Client: A tyrosine stands on a helix at this site, with leucine, alanine and lysine nearby. The target is a transcriptional repressor from an unclassified Helicobacter, possibly just one domain of it.

The target sequence is: MIIRRWVVSKAVFTEILKEKKLKITPQRIAILEELEKNGHSSVDDIFNRIKPKVPSVSLATVYKNILTLQSVNILKSVKTPTHKQKYEINIKPHVHLFCKICENLEDFAIDTKEFQEYCRKQSSYHCIEEVSVLLTGICKKCAK

The starting minibinder, 89 residues long, is: HDMPEFMRNANKKELLEMAEMDEEAVEGMEKLGVSPKFLKRVRRKIRRMRKILENFKDSDLKAKEEFYDLFQEIAQSPRYQKAQLKVEQ

How do they meet?

Consultant: Every structure here is predicted, and every change in binding is a model's assessment of those structures, not a measurement. That tyrosine is target Tyr63, contacted by binder Phe6, Met18, Phe71 and Gln72. Binder Asp22 forms a salt bridge with target Lys64, and binder Glu88 with target Arg28. Each step alters the parent sequence, meaning the best binder so far.

Client: The first substitution is M18V, in binder helix 2, where methionine rests against target Ala60 and Tyr63. What happens?

Consultant: Predicted affinity is far lower. Valine keeps Ala60 but loses Tyr63, probably because its short, branched side chain cannot reach the ring.

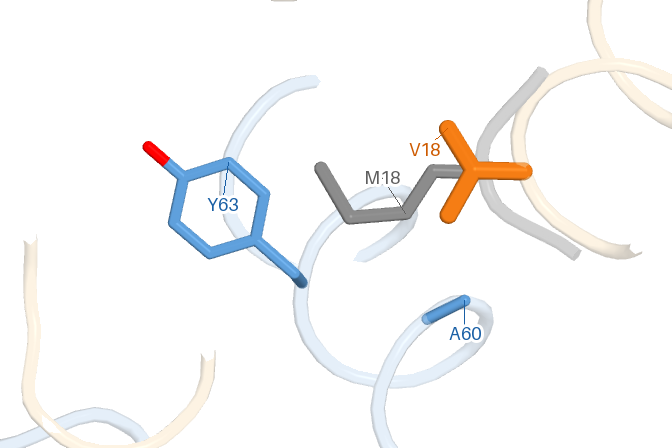
M18V is shown with target Ala60 and Tyr63, the old side chain gray, the new one orange and target residues blue. Each close-up shows one of several predicted models, with close polar atoms joined by dashes; only those that persist from model to model count as bonds in the text.

Client: What about M18F, replacing that same methionine?

Consultant: It scores above the start and becomes the parent sequence. Phenylalanine contacts both target Ala60 and Tyr63, and its broad, rigid ring plausibly covers them more fully.

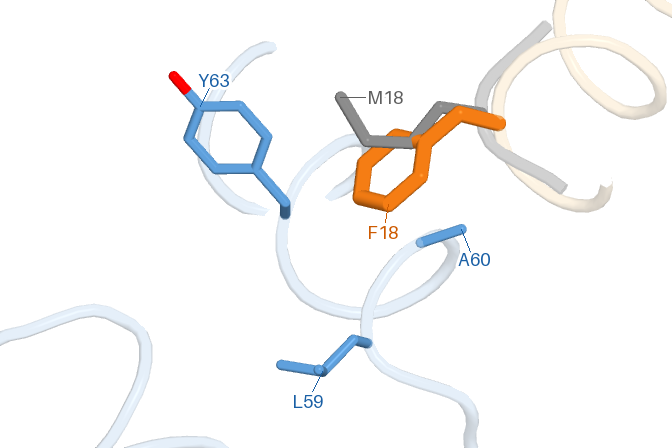
M18F is shown with target Leu59, Ala60 and Tyr63.

Client: Next is M21Y+Q81F. Met21, in helix 2, touches target Ala60, Thr61 and Lys64, while Gln81, in helix 5, touches target Ser71.

Consultant: Predicted binding is reduced. Binder Tyr21 loses Ala60, Phe81 keeps Ser71, and Gln72 loses its hydrogen bond to target Tyr63. Tyrosine may be too bulky here, but either substitution could be responsible.

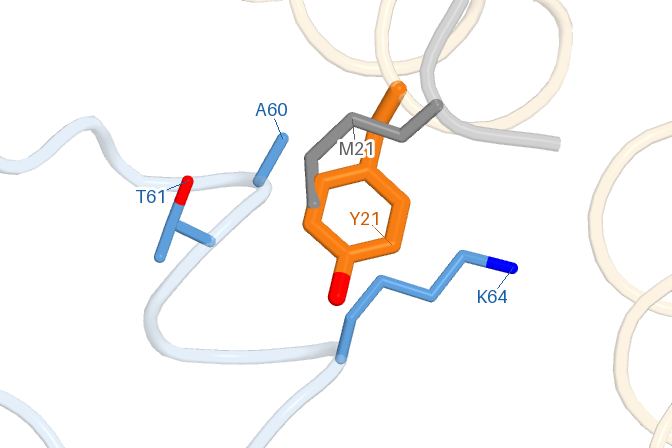
M21Y is shown with target Ala60, Thr61 and Lys64.

Client: And E17M+F18I+A25G+E88D? Glu17 grazes target Ser58 and Ala60, Phe18 meets target Ala60 and Tyr63, and Ala25 has no stable contact. Glu88, in helix 5, touches target Leu22, hydrogen-bonds to the Lys23 backbone and pairs with Arg28.

Consultant: This scores far below the parent sequence. The binder cannot be placed reliably, so there are no new contacts to read. Losing the ring and shortening the acid could both contribute.

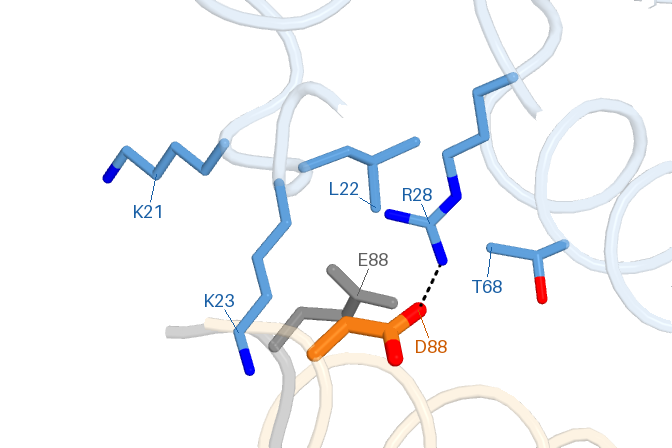
E88D is shown with target Leu22, Lys23 and Arg28.

Client: How does Q84W fare? This helix 5 glutamine only brushes target Lys64 and Thr68.

Consultant: It is expected to reduce affinity. Tryptophan lies against Lys64 and hydrogen-bonds to Thr68, but binder Asp22 and Phe71 lose Lys64, and binder Met21 loses target Thr61. The large ring seems to gain its contacts at its neighbors' expense, including a salt bridge.

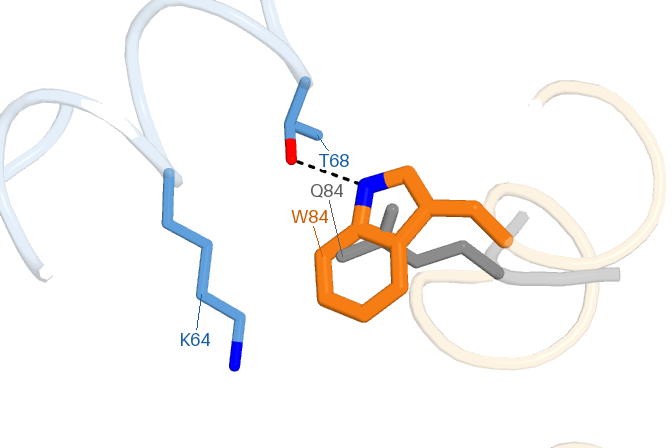
Q84W is shown with target Lys64 and Thr68.

Client: What does F18Q do, replacing the ring beside target Ala60 and Tyr63?

Consultant: Predicted binding is greatly reduced, and no dependable bound arrangement emerges. A polar amide probably suits this nonpolar patch poorly, since burying it sacrifices hydrogen bonds to water.

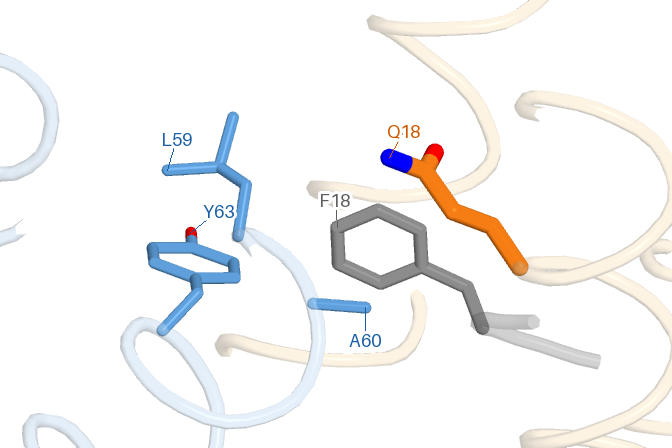
F18Q is shown with target Leu59, Ala60 and Tyr63.

Client: Then comes M21L+Y68H. Met21 touches target Ala60, Thr61 and Lys64, and Tyr68, in helix 4, hardly reaches target Tyr63.

Consultant: The pair is predicted to boost binding, and both are carried forward. Binder Leu21 keeps Ala60 and Lys64, while His68 rests against Tyr63 and hydrogen-bonds to it. Binder Pro4 also gains Tyr63, Glu5 gains a backbone hydrogen bond to target Asp44, and Phe6 trades target Val43 and Tyr63 for Phe47. The new hydrogen bonds may help, though neither substitution is isolated.

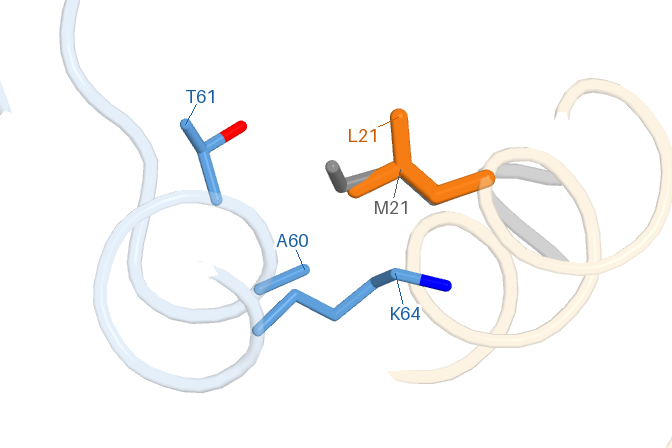
M21L is shown with target Ala60, Thr61 and Lys64.

Client: What of F18L+A75D? Phe18 now covers target Leu59, Ala60 and Tyr63, and Ala75, in helix 4, skims target Leu67.

Consultant: Predicted affinity is lower. Binder Leu18 loses Leu59, and Glu5 loses its bond to target Asp44, although Asp75 forms a salt bridge with target Lys64. That charge pair apparently cannot offset the losses.

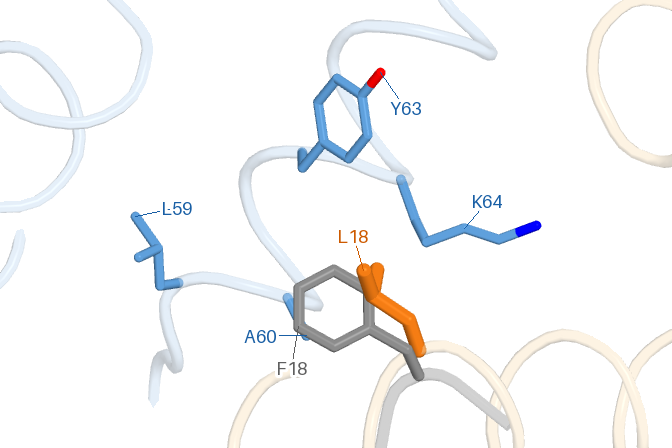
F18L is shown with target Leu59, Ala60, Tyr63 and Lys64.

Client: Consider D2G+L21M+Q84W+E88Q. Asp2, in a loop, contacts target Lys84 and the Gln85 backbone, and Leu21 meets target Ala60 and Lys64. Gln84 brushes target Lys64 and Thr68, and Glu88 holds target Leu22, Lys23 and Arg28.

Consultant: The set scores below the parent sequence. Binder Gly2 loses steady contact, Met21 adds target Thr61, and Trp84 engages Lys64 and Thr68. Binder Gln88 has only a hydrogen bond to Arg28. Neutralizing that salt bridge is one plausible cost, and Q84W has already scored below its parent sequence alone.

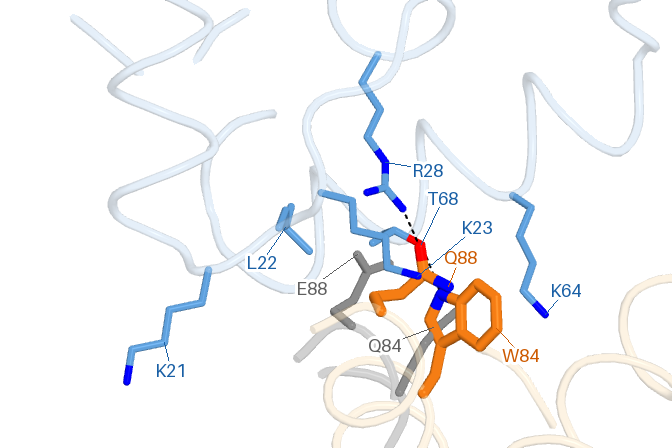
E88Q and Q84W are shown with target Leu22, Lys23, Arg28, Lys64 and Thr68.

Client: And E5D, in helix 1, where glutamate has a backbone hydrogen bond to target Asp44?

Consultant: Predicted binding is essentially unchanged, so the parent sequence stays. Aspartate keeps that bond and gains a salt bridge with target Lys84, but sits near the negative Asp44. Attraction and repulsion may cancel.

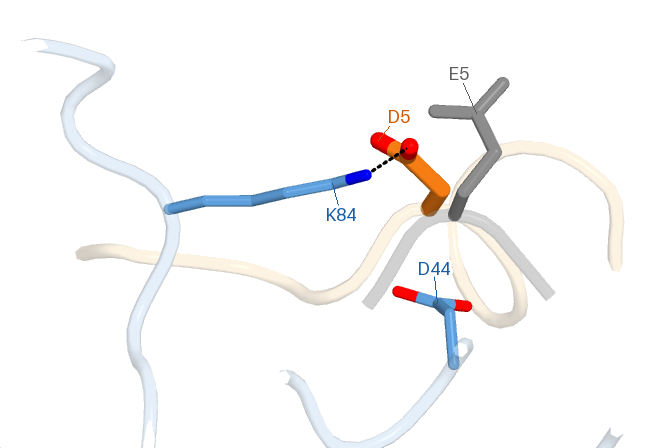
E5D is shown with target Asp44 and Lys84.

Client: D2I replaces the aspartate that touches target Lys84 and bonds to the Gln85 backbone. What follows?

Consultant: It scores about level and is not kept. Isoleucine leans on target His83 instead, suggesting that this loop can exchange one modest contact for another.

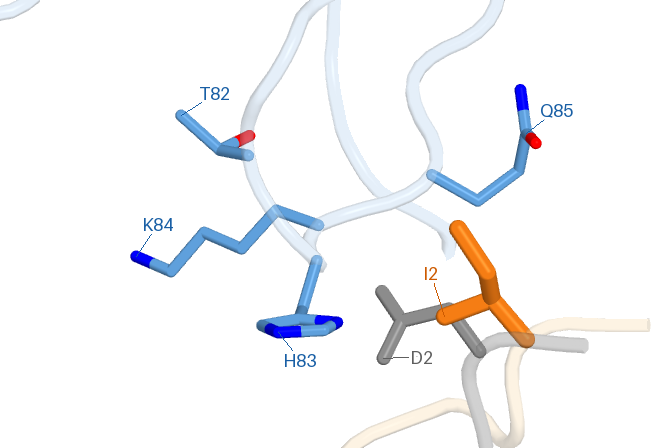
D2I is shown with target His83, Lys84 and Gln85.

Client: Next is D2Y+F18Y+Q81S+Q84H. Asp2 has those same partners, Phe18 covers target Leu59, Ala60 and Tyr63, Gln81 meets target Ser71, and Gln84 grazes target Lys64 and Thr68.

Consultant: Together they are predicted to diminish binding. Binder Tyr2 contacts target His83 and Gln85, Tyr18 loses Leu59, and Ser81 and His84 make only glancing contact. The added hydroxyl at position 18 may fit poorly, but the effects cannot be separated.

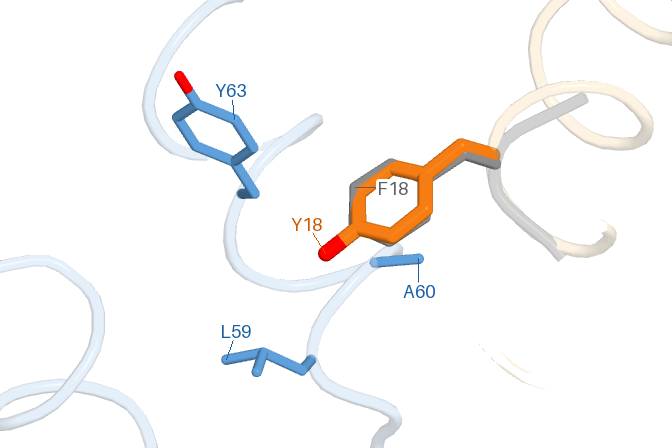
F18Y is shown with target Leu59, Ala60 and Tyr63.

Client: What about E5D+F6A+F71L+Q72M? Glu5 and Phe6 have backbone hydrogen bonds to target Asp44, and Phe6 also touches target Phe47, Asn48 and Leu59. In helix 4, Phe71 meets target Tyr63, Lys64 and Leu67, and Gln72 hydrogen-bonds to Tyr63.

Consultant: Predicted affinity is higher, and all four join the parent sequence. Binder Asp5 and Ala6 keep the backbone bonds, Asp5 pairs with target Lys84, and Ala6 still reaches Phe47 and Leu59. Binder Leu71 keeps Tyr63, Met72 and Ala75 settle against Leu67, and Phe18 adds Lys64. Smaller side chains may let the helices seat more closely. E5D alone makes little difference, so the gain probably involves the others.

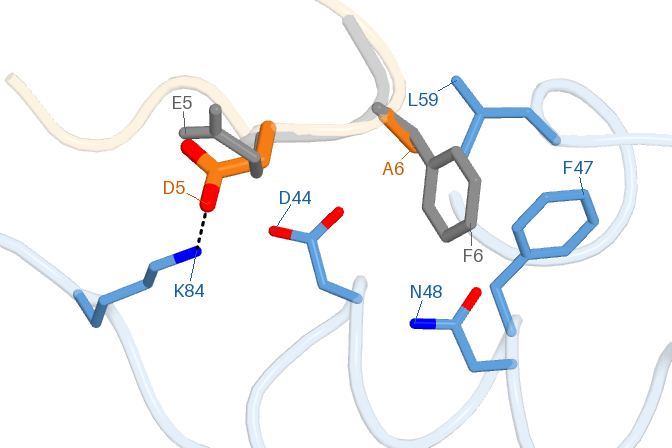
F6A and E5D are shown with target Asp44, Phe47, Asn48, Leu59 and Lys84.

Client: Now take E14D+F18L+L85I+E88V. Glu14, in helix 2, has no lasting contact, and Phe18 spans target Leu59, Ala60, Tyr63 and Lys64. Leu85, in helix 5, meets target Val72, and Glu88 holds target Leu22, Lys23 and Arg28.

Consultant: This is expected to reduce affinity sharply. Binder Asp14 skims Leu59 and Ala60, and Ile85 keeps Val72. Binder Leu18 loses Leu59 and Tyr63, while Val88 stays against Leu22 and Lys23 without the hydrogen bond or salt bridge. Disrupting both patches at once may explain the size of the drop.

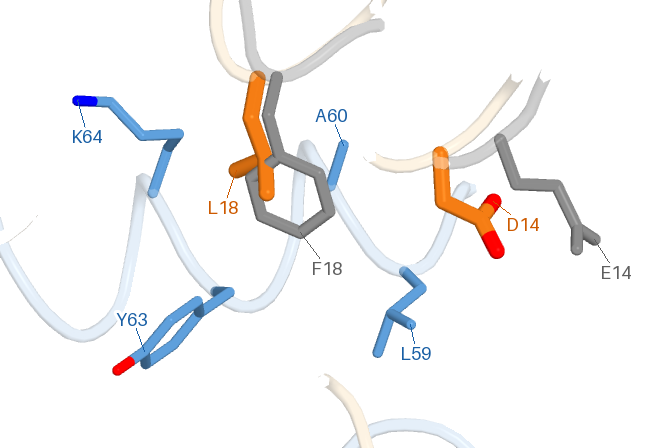
F18L and E14D are shown with target Leu59, Ala60, Tyr63 and Lys64.

Client: And D2G+D5E+L71M+Q81R? Asp2 now only brushes target Tyr63, His83 and Gln85. Asp5 engages target Asp44 and Lys84, Leu71 meets target Tyr63, and Gln81 meets target Ser71.

Consultant: Predicted affinity is about the same, so none is kept. Binder Gly2 remains peripheral, Glu5 sheds both the Lys84 attraction and the Asp44 repulsion, Met71 adds target Lys64, and Arg81 keeps Ser71. These positions seem tolerant, though opposing effects could be hidden.

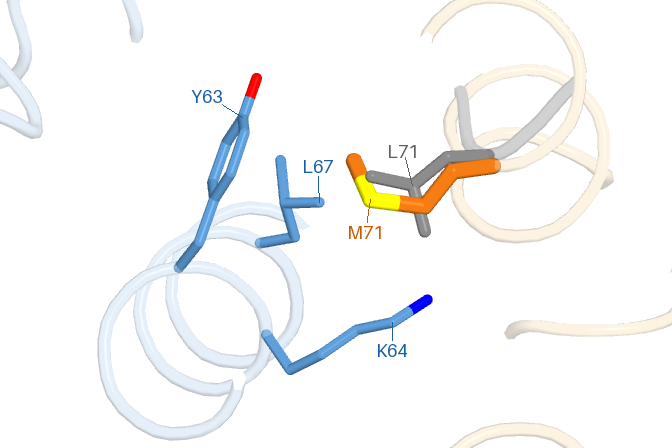
L71M is shown with target Tyr63, Lys64 and Leu67.

Client: How about M72F, where methionine lies against target Leu67?

Consultant: Predicted binding is roughly unchanged, and methionine stays. Phenylalanine meets the same leucine, so either hydrophobic side chain appears to serve.

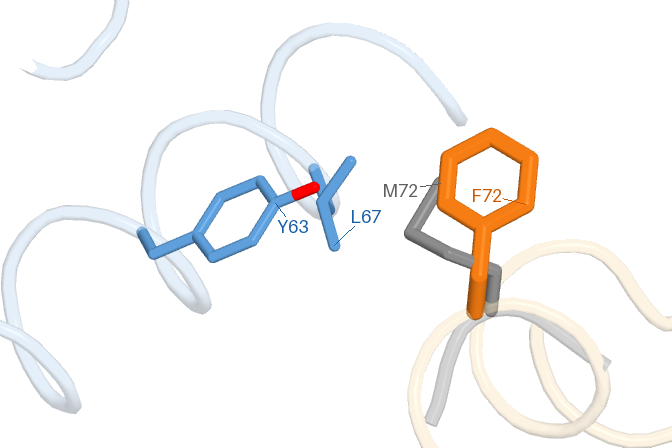
M72F is shown with target Tyr63 and Leu67.

Client: The next step is H68I+Q81L. His68 touches and hydrogen-bonds to target Tyr63, and Gln81 contacts target Ser71.

Consultant: It scores below the parent sequence. Binder Ile68 has no consistent target contact, and Leu81 leaves Ser71 and merely grazes target Leu67. Both hydroxyl-bearing target residues lose a polar neighbor, and either loss could matter.

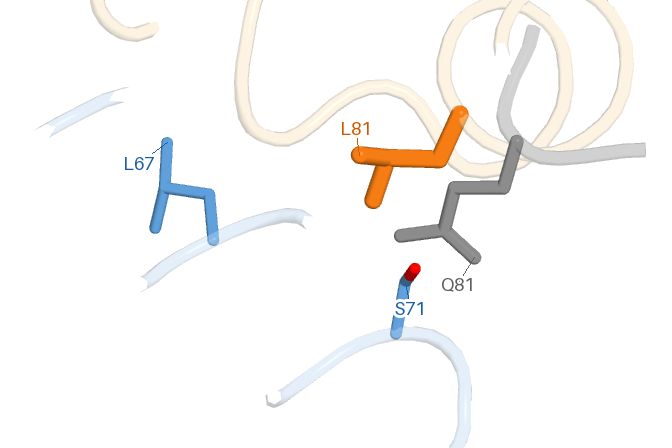
Q81L is shown with target Leu67 and Ser71.

Client: What does P4D+E88Q do? Pro4, in the opening loop, rests on target Val43 and Tyr63, and Glu88 still holds target Leu22, Lys23 and Arg28.

Consultant: The pair is predicted to diminish binding. Binder Asp4 hydrogen-bonds to Tyr63 but approaches target Asp44, and Asp5 loses target Lys84. Binder Gln88 again has just a hydrogen bond to Arg28. Charge repulsion and the lost salt bridges are both likely costs.

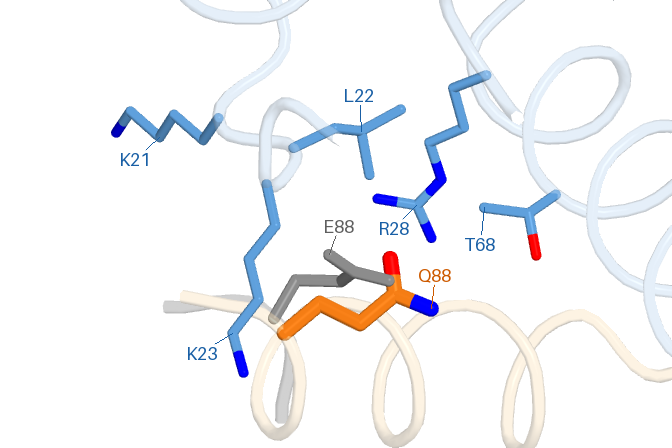
E88Q is shown with target Leu22, Lys23 and Arg28.

Client: And F18I alone, replacing the ring that spans target Leu59, Ala60, Tyr63 and Lys64?

Consultant: Predicted affinity is lower. Isoleucine retains only Ala60. Like valine, it branches near the backbone and probably lacks the reach to cover this patch.

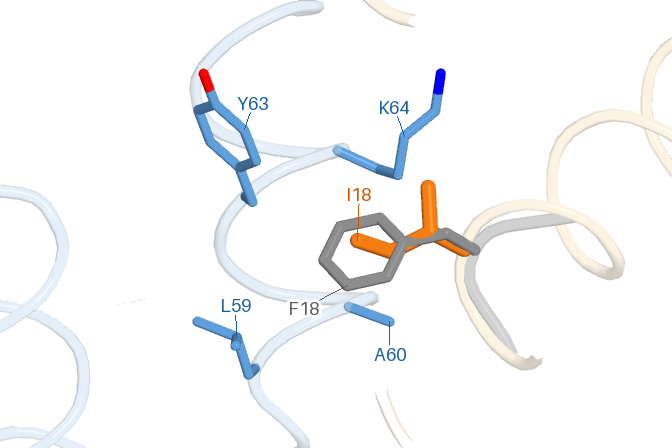
F18I is shown with target Leu59, Ala60, Tyr63 and Lys64.

Client: Which design comes out best overall?

Consultant: The one carrying E5D+F6A+M18F+M21L+Y68H+F71L+Q72M. It scores far above the start, and its interface is predicted with confidence.

Its sequence is: HDMPDAMRNANKKELLEFAELDEEAVEGMEKLGVSPKFLKRVRRKIRRMRKILENFKDSDLKAKEEFHDLLMEIAQSPRYQKAQLKVEQ

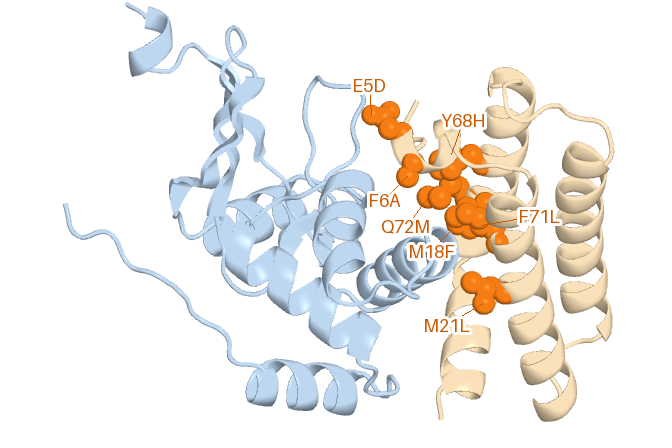
The whole final complex is shown with the target pale blue, the binder pale orange and side chains that differ from the start as orange spheres.

Client: So what does this target want from a binder?

Consultant: The predictions most clearly favor phenylalanine at binder position 18, covering target Leu59, Ala60, Tyr63 and Lys64. They also favor surrounding Tyr63 with binder Pro4, a hydrogen-bonding His68 and a hydrophobic residue at 71. Leucine at binder position 21 suits target Ala60, a hydrophobic residue at 72 suits target Leu67, and alanine at 6 suffices for the backbone bond to target Asp44. Glutamate is favored at binder position 88, against target Arg28 and the Lys23 backbone. Most preferences beyond position 18 rest on combined substitutions and are less certain.

The predictions disfavor smaller aliphatic or polar residues at binder position 18, and tryptophan at 84, which can disturb the salt bridge between binder Asp22 and target Lys64. More tentatively, they disfavor an acid at binder position 4 and any shortening or neutralizing of Glu88. Binder positions 2 and 5 appear to leave room for variation.